# Fitting a minibinder to shikimate kinase

The surface of shikimate kinase covered by this binder is a patchwork of loops, helices and short stretches of strand, where aromatic and aliphatic side chains lie among polar and charged ones. The enzyme comes from Geminocystaceae, and the binder is a small helical protein of 64 residues. All structures and binding effects here are computed, not measured.

Target sequence: MAKILIFGNSSSGKSTLAQKIVKTYHFSPLDLDTIAWKPELQNPQRRSFEDSCQDILDFTKDKSDWVMEGCYGDLISFIGNYCDRLIFLNPDIETCVQNCRQRPWESHKYDSLEAQNANLEMLVKWIKDYYIRDDEFSLSAHRQIFDSFKGKKVEYNHNWEEKEVFSWLNPLD

Starting binder: MKIVSEDAVYRYAVNVFLEENPDATEEEVKDYVDEMSDEELRDFFMEDSDSSEAQAYFIKFFAR

Backbone model:
């Protein structure tokens, strides 16, 4: 019924929205983080564009419904040729930082709040760099993809709300 | 170390120092990096965070 692509900055709510769509409509989910990287290398390396795209195509095979989410502009541009609905989550930097800082202490990941807070500032820097970077993870890359997309699309410049998103998604074709 | 983010910063430092010291063994570089505190390792990572190498580690291990 629908093939949905969600993208945007870190802490923009991409994963949460994808999970809500899966829970509501039972769509097949793909997190692009799971297919973007070579497995278990000493230092991280992106998979080739061709290999990542093949995994995307394999995922879509025999599926009429799916939701994908990620931040990889090269992969998002490719998926744009196959999706029928595009959602750009683009709250401002301050909102993304607040979303990031509002996460409770994740004691299963960190020994203390101080340890979590130390890693938080690295993530905050990444969030703030969105407007100034010039690579596939940038606002500029995401903006170009969104503006050139010819299908049904929406951009949210605030934290998405369930009612507005699901009103826009309905009716599914 | 069990915490993925701190392990990732450690591995980043080892990789950078191996590249900067091509005649050193991996073990010699690890011995050097093991003398750095977790805070020193995070500071090192943040000072170099604009490099493509730091960004790859960041995206894979932290930005989720």
């Amino acid at each position: 019924m629908a093939k949905i692509l969600i993208f945007g900055n870190s802490s923009s709510g991409k994963s949460t929205l994808a999970q809500k769509i899966v829970k509501t409509y039972h769509f097949s989910p793909l997190d692009l983080d799971t297919i973007a990287w070579k497995p278990e290398l000493q230092n991280p390396q992106r998979r080739s564009f061709e290999d990542s795209c093949q995994d995307i195509l394999d995922f879509t095979k025999d599926k009429s419904d799916w939701v994908m989410e990620g931040c990889y502009g090269d992969l998002i541009s490719f998926i744009g040729n196959y999706c029928d609905r595009l959602i750009f989550l683009n709250p401002d930097i301050e909102t993304c930082v607040q979303n990031c800082r509002q996460r409770p202490w994740e004691s299963h990941k960190y020994d203390s709040l101080e340890a979590q807070n130390a890693n938080l500032e690295m993530l905050v820097k990444w969030i703030k760099d969105y407007y100034i970077r010039d690579d596939e993870f940038s606002l500029s890359a995401h903006r170009q993809i969104f503006d050139s997309f010819k299908g049904k699309k929406v951009e949210y410049n605030h934290n998405w709300e369930e009612k507005e998103v699901f009103s826009w998604l309905n009716p599914l074709d | 170390m069990k915490i993925v983010s701190e392990d990732a910063v450690y591995r980043y430092a080892v990789n950078v120092f191996l590249e900067e010291n091509p005649d050193a063994t991996e073990e010699e570089v690890k011995d050097y990096v093991d003398e750095m505190s977790d805070e020193e390792l995070r500071d090192f990572f943040m000072e170099d965070s604009d490099s493509s190498e730091a960004q790859a580690y960041f995206i894979k291990f932290f930005a989720r």

Each variant is built from, and compared with, the parent sequence, meaning the best design up to that point.

## The first and fourth helices

With F58Y/F62P introduced, the binder's predicted affinity for the target falls. Both substitutions lie in its fourth helix, where tyrosine adds a hydroxyl and proline removes a backbone hydrogen bond donor. Proline may unsettle the helix, but neither this variant nor the starting binder docks reliably, so there are no contacts to explain the loss.

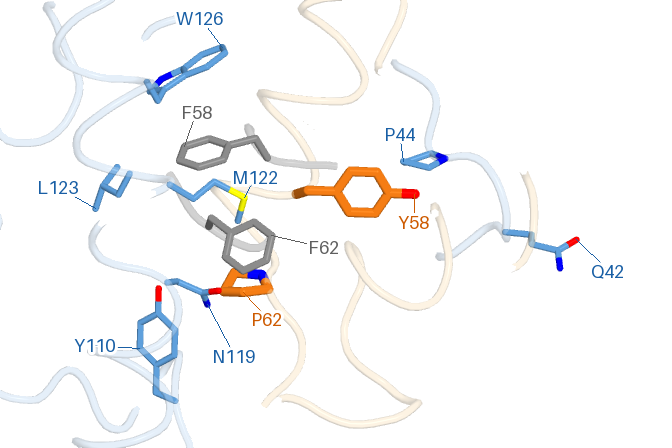
F58Y/F62P, with old side chains in gray, new ones in orange, and target residues including Met122, Leu123 and Trp126 in blue. Here and below, any dashes link polar atoms that lie close in one sampled model; the text goes by what most predictions agree on, which may be fewer bonds.

The modelled grip of the N15G variant on the target loosens. Glycine removes an amide side chain from the first helix and makes the backbone more flexible, which may cost helical stability. Again the binder's placement is too uncertain to interpret, and the starting sequence remains the parent.

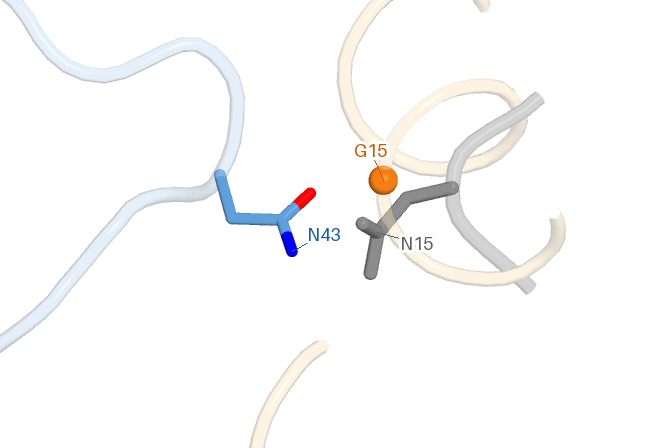
N15G, shown with target Asn43.

## The loop at position 49 and the helix beyond it

Due to S49Y, the predicted interaction is greatly reinforced. The binder now takes up a well-defined position, with its loop residue Tyr49 resting against target Lys125 and hydrogen bonding to target Asp129. Tyrosine seems suited to this pair: its ring can cover the lysine's hydrocarbon stem while its hydroxyl reaches much farther than serine's toward the carboxylate. This variant becomes the parent sequence.

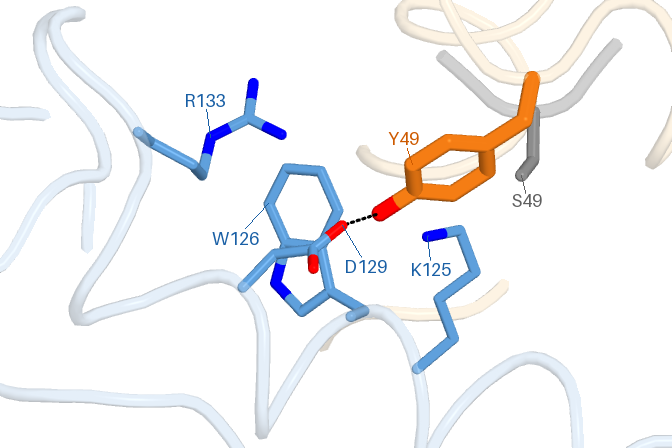
S49Y, with target Lys125, Trp126, Asp129 and Arg133.

The N15S/K60D change is predicted to hurt binding. Binder Asn15 hydrogen bonds to target Gln42 and Asn43, whereas the shorter serine only grazes Asn43. In the fourth helix, binder Lys60 lies against target Trp37 and Pro44, and aspartate keeps only the proline contact. Either loss could be responsible.

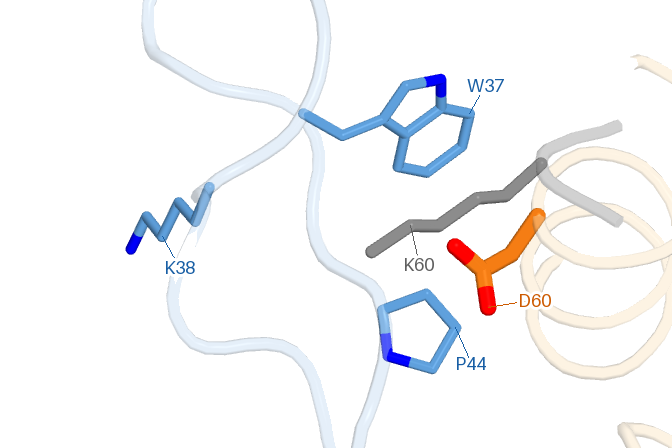
K60D, with target Trp37, Lys38 and Pro44.

The computed verdict on I3A/Y49A is sharply reduced binding, and the binder no longer has a dependable placement. Its Ile3, in the N-terminal loop, only brushes target Lys109 and Tyr110 in the parent. The likelier cause is the loss of the Tyr49 ring and hydroxyl, since adding that residue alone is what first settles the complex.

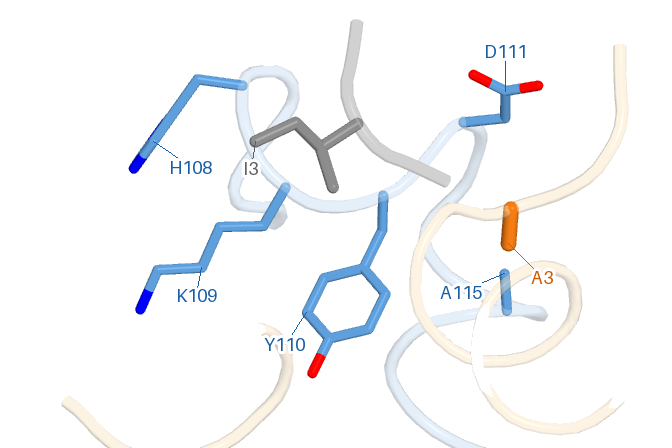
I3A, with the variant laid onto the earlier design's pose beside target residues including Lys109, Tyr110 and Asp111.

By the model's reckoning, the F58I/K60R variant is a stronger binder than the parent sequence. Binder Ile58 keeps phenylalanine's contacts with target Met122 and Trp126 but gives up Leu123, while binder Arg60 covers target Trp37 and Pro44 as lysine does. Binder Tyr49 also gains a hydrogen bond to the backbone of target Trp126 and packing against Asp129, and binder Ile3 reaches target Asp111. A smaller residue at 58 may let the binder seat better, or arginine's flat guanidinium group may suit the tryptophan. The effects cannot be separated, and both substitutions are carried forward.

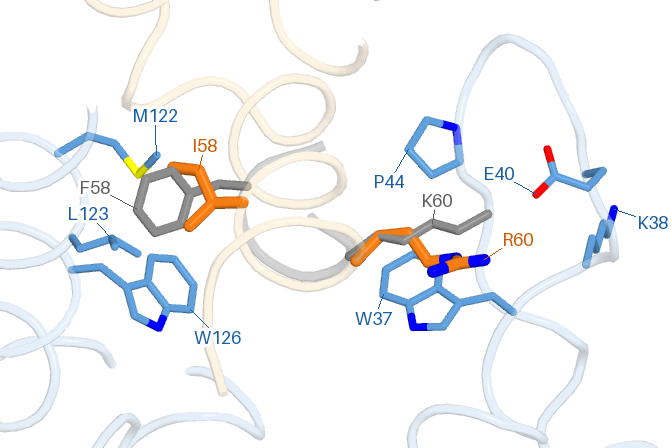
F58I/K60R, with target residues including Trp37, Pro44, Met122 and Trp126.

## Position 59 and the target's aromatic cluster

With Y49S/I59A introduced, predicted affinity falls steeply. Binder Ile59, in the fourth helix, nestles among target Trp37, Tyr72, Trp126 and Phe137, and alanine no longer reaches Tyr72. Binder Ser49 still touches target Lys125 but loses the hydrogen bonds to Trp126 and Asp129. Shortening either side chain could contribute, and a new salt bridge from binder Asp50 to target Lys125 does not compensate.

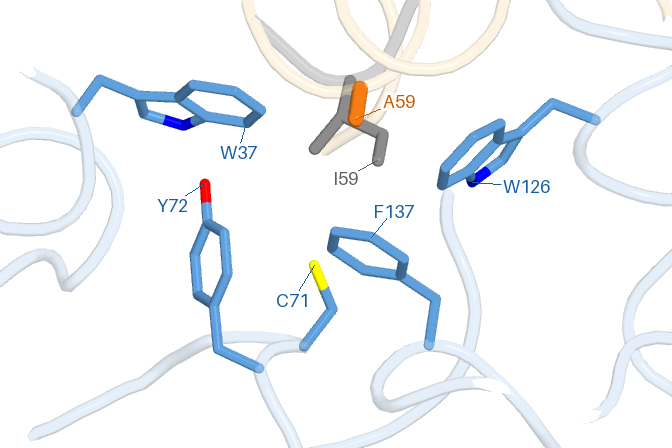
I59A, with target Trp37, Cys71, Tyr72, Trp126 and Phe137.

The modelled grip of the S5P/I59V variant neither tightens nor loosens appreciably. Valine, branched like isoleucine but a carbon smaller, keeps the whole aromatic cluster in contact. At the start of the first helix, proline meets target Tyr110 as serine does, although binder Ile3 loses its packing on target Lys109, Tyr110 and Asp111. The pair appears tolerated but is not kept.

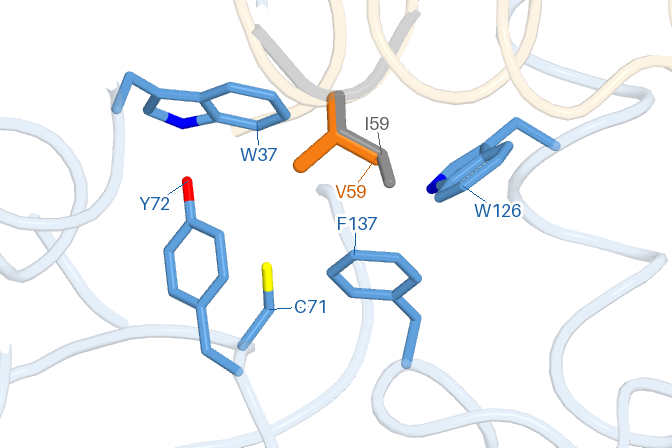
I59V, among target Trp37, Cys71, Tyr72, Trp126 and Phe137.

Due to N15R/I59E, the predicted interaction is severely undermined. Binder Arg15 still lies against target Asn43, but binder Glu59 loses target Tyr72, and binder Tyr57 loses a hydrogen bond to the backbone of target Gln42. A plausible cause is the cost of stripping water from a carboxylate to place it among aromatic rings, though the arginine may share the blame.

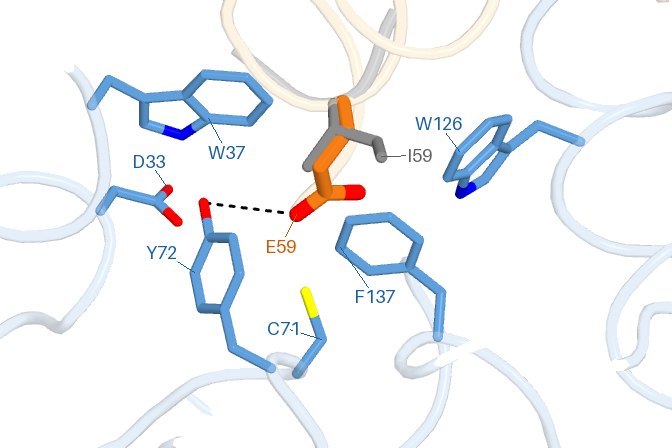
I59E, with target residues including Asp33, Trp37, Tyr72, Trp126 and Phe137.

## The binder's loops, termini and neighbouring helices

The Y49I/R60K change is expected to hurt binding badly. Binder Ile49 touches target Met122 and Lys125, but has no hydroxyl to bond with Trp126 or Asp129, and binder Ile58 slips off target Met122. Lysine at 60 keeps arginine's packing partners, so the contacts point mainly to the missing tyrosine.

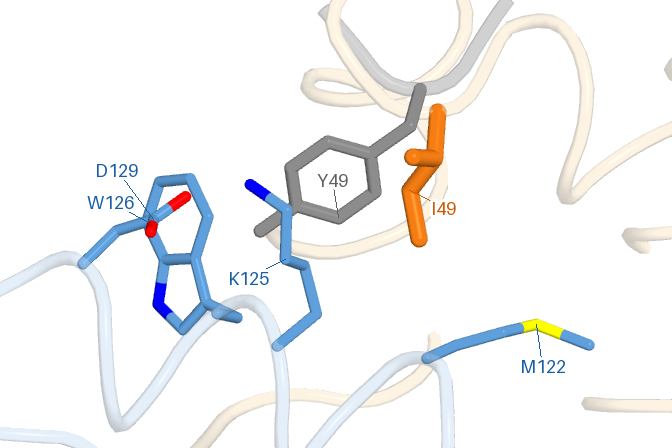
Y49I, with target Met122, Lys125, Trp126 and Asp129.

The computed verdict on Y49V/S52P is reduced binding. Binder Val49 retains only target Lys125, while position 52, in the fourth helix, makes no lasting target contact as serine or proline. Binder Asp50 gains a salt bridge to target Lys125, but that also appears in Y49S/I59A, so the contacts do not clearly explain why this loss is milder.

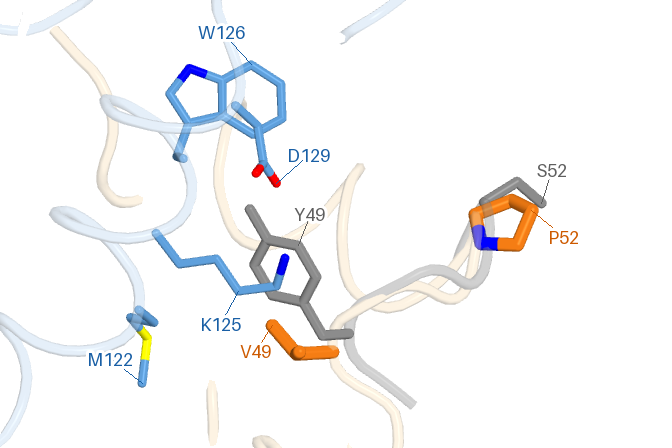
Y49V/S52P, with target Met122, Lys125, Trp126 and Asp129.

By the model's reckoning, the I3L/I58M variant is about as good a binder as the parent sequence. Binder Leu3 keeps target Lys109, Tyr110 and Asp111, and binder Met58 keeps target Met122 and Trp126. Both sites seem to accept a different nonpolar shape of similar size. The parent stays as it is.

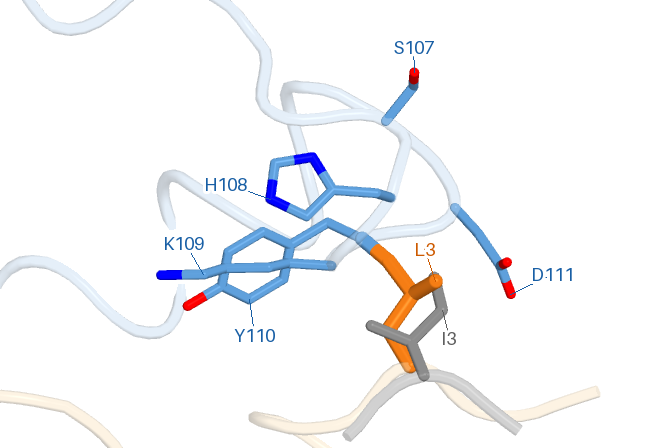
I3L, beside the target stretch from Ser107 to Asp111.

With Y49L/R64H introduced, predicted affinity drops sharply. The binder's C-terminal Arg64 forms salt bridges with target Asp31 and Asp33, and its backbone hydrogen bonds to target Ser10 and Ser11. Histidine, shorter and mostly uncharged, merely skims this region. Binder Leu49 meanwhile keeps only target Lys125, so polar contacts disappear at both sites together.

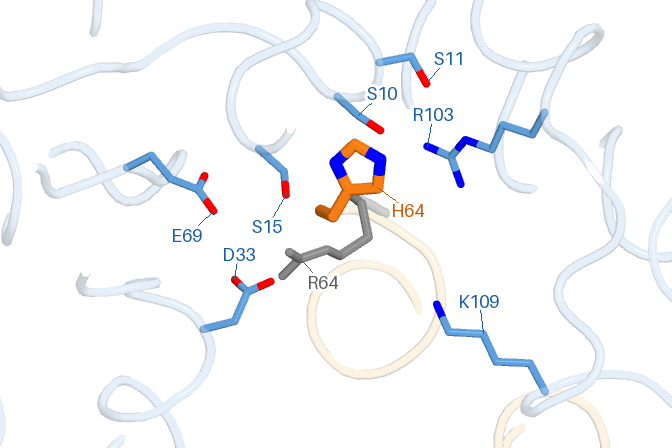
R64H, with target residues including Ser10, Ser11, Asp33 and Arg103.

The modelled grip of the N15T/R60D variant loosens drastically, leaving no trustworthy docked structure. In the parent, binder Asn15 meets target Asn43, and binder Arg60 lies against target Trp37 and Pro44. Aspartate at 60 again accompanies a loss, suggesting that a short acid is a poor substitute for a long basic side chain here. Position 15 changes in both cases, however, so that remains an inference.

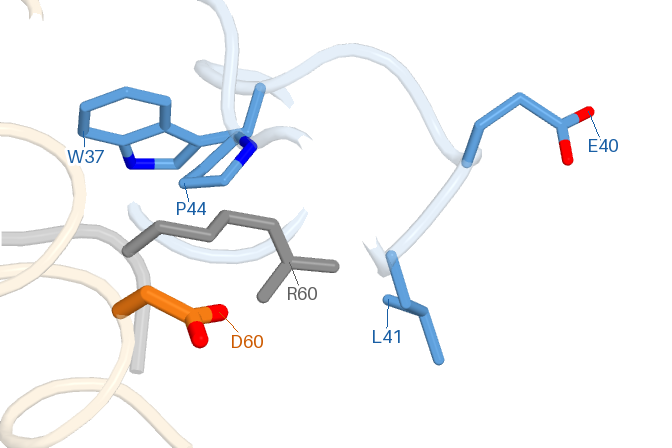
R60D, with target Trp37, Glu40, Leu41 and Pro44.

Due to S5I/Y49L, the computed interaction is heavily undermined. Binder Ile5 keeps target Tyr110 and adds packing and a backbone hydrogen bond with Lys109, while binder Ile3 loses target Tyr110 and Asp111. Binder Leu49 again holds only target Lys125, and binder Ile58 leaves target Met122. As with isoleucine and valine, a plain hydrocarbon at 49 seems unable to do tyrosine's job.

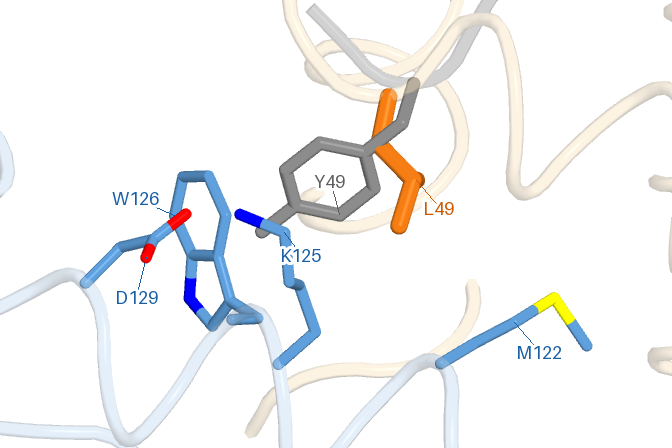
Y49L, with target Met122, Lys125, Trp126 and Asp129.

## Positions 9 and 59

The V9L/I59V change is predicted to help binding. In the first helix, binder Val9 has no persistent target contact, and the longer leucine just reaches target Asn119. Binder Val59 preserves the aromatic contacts, and binder Arg42 gains a hydrogen bond to the backbone of target Ala118, although binder Arg64 now sits near the like-charged target Lys109. Since I59V makes little difference alongside S5P, Leu9 may be the source of the gain, but neither substitution is tested alone. Both are kept.

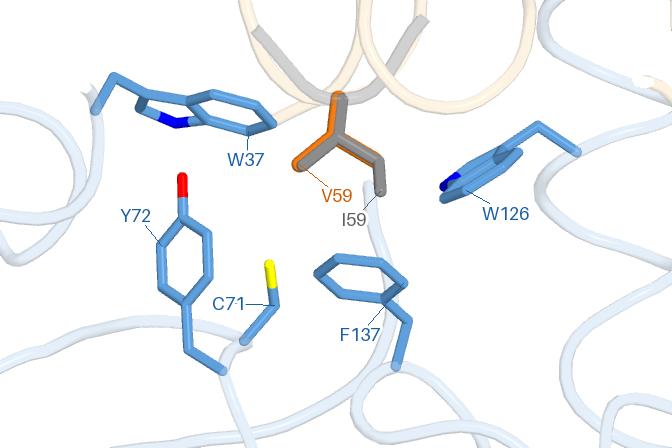
I59V from the V9L/I59V variant, with target Trp37, Cys71, Tyr72, Trp126 and Phe137.

## The whole interface

The best design overall carries V9L/S49Y/F58I/I59V/K60R. It has a confidently modelled interface and is predicted to bind far better than the starting sequence.

Final binder: MKIVSEDALYRYAVNVFLEENPDATEEEVKDYVDEMSDEELRDFFMEDYDSSEAQAYIVRFFAR

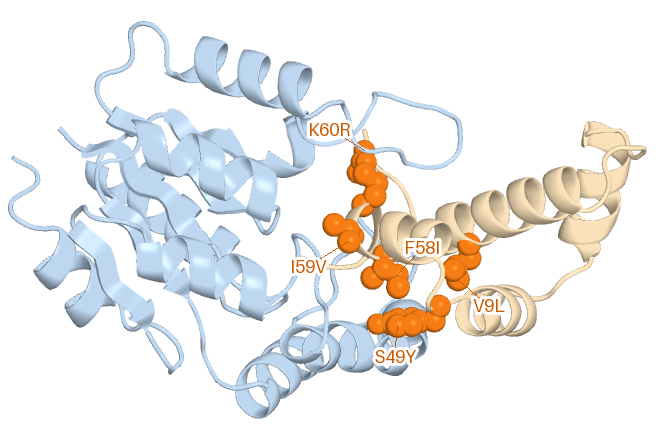
The final complex, with the target in pale blue, the binder in pale orange, and side chains that differ from the start as orange spheres.

Above all, the predictions favor tyrosine at binder position 49, where it combines packing against target Lys125 with hydrogen bonds to Asp129 and the Trp126 backbone. It is the only gain traced to a single substitution, and every variant that replaces it fares worse.

Along the fourth helix, they favor a branched nonpolar residue, valine or isoleucine, at 59 for the target's Trp37, Tyr72, Trp126 and Phe137. Position 58 accepts isoleucine or methionine against target Met122 and Trp126, and position 60 suits a long basic side chain over target Trp37 and Pro44, with arginine in the best design. Binder Arg64 complements target Asp31 and Asp33, and binder Asn15 pairs with target Asn43, although the contribution of those contacts is not isolated. Positions 3 and 5 appear more permissive, and leucine at 9 accompanies a gain.

The changes to avoid, on these predictions, are small or aliphatic residues at 49, alanine or glutamate at 59, aspartate at 60 and glycine at 15, with proline at 62 and histidine at 64 also suspect. Most of those warnings come from paired substitutions, so they are less certain than the case for Tyr49.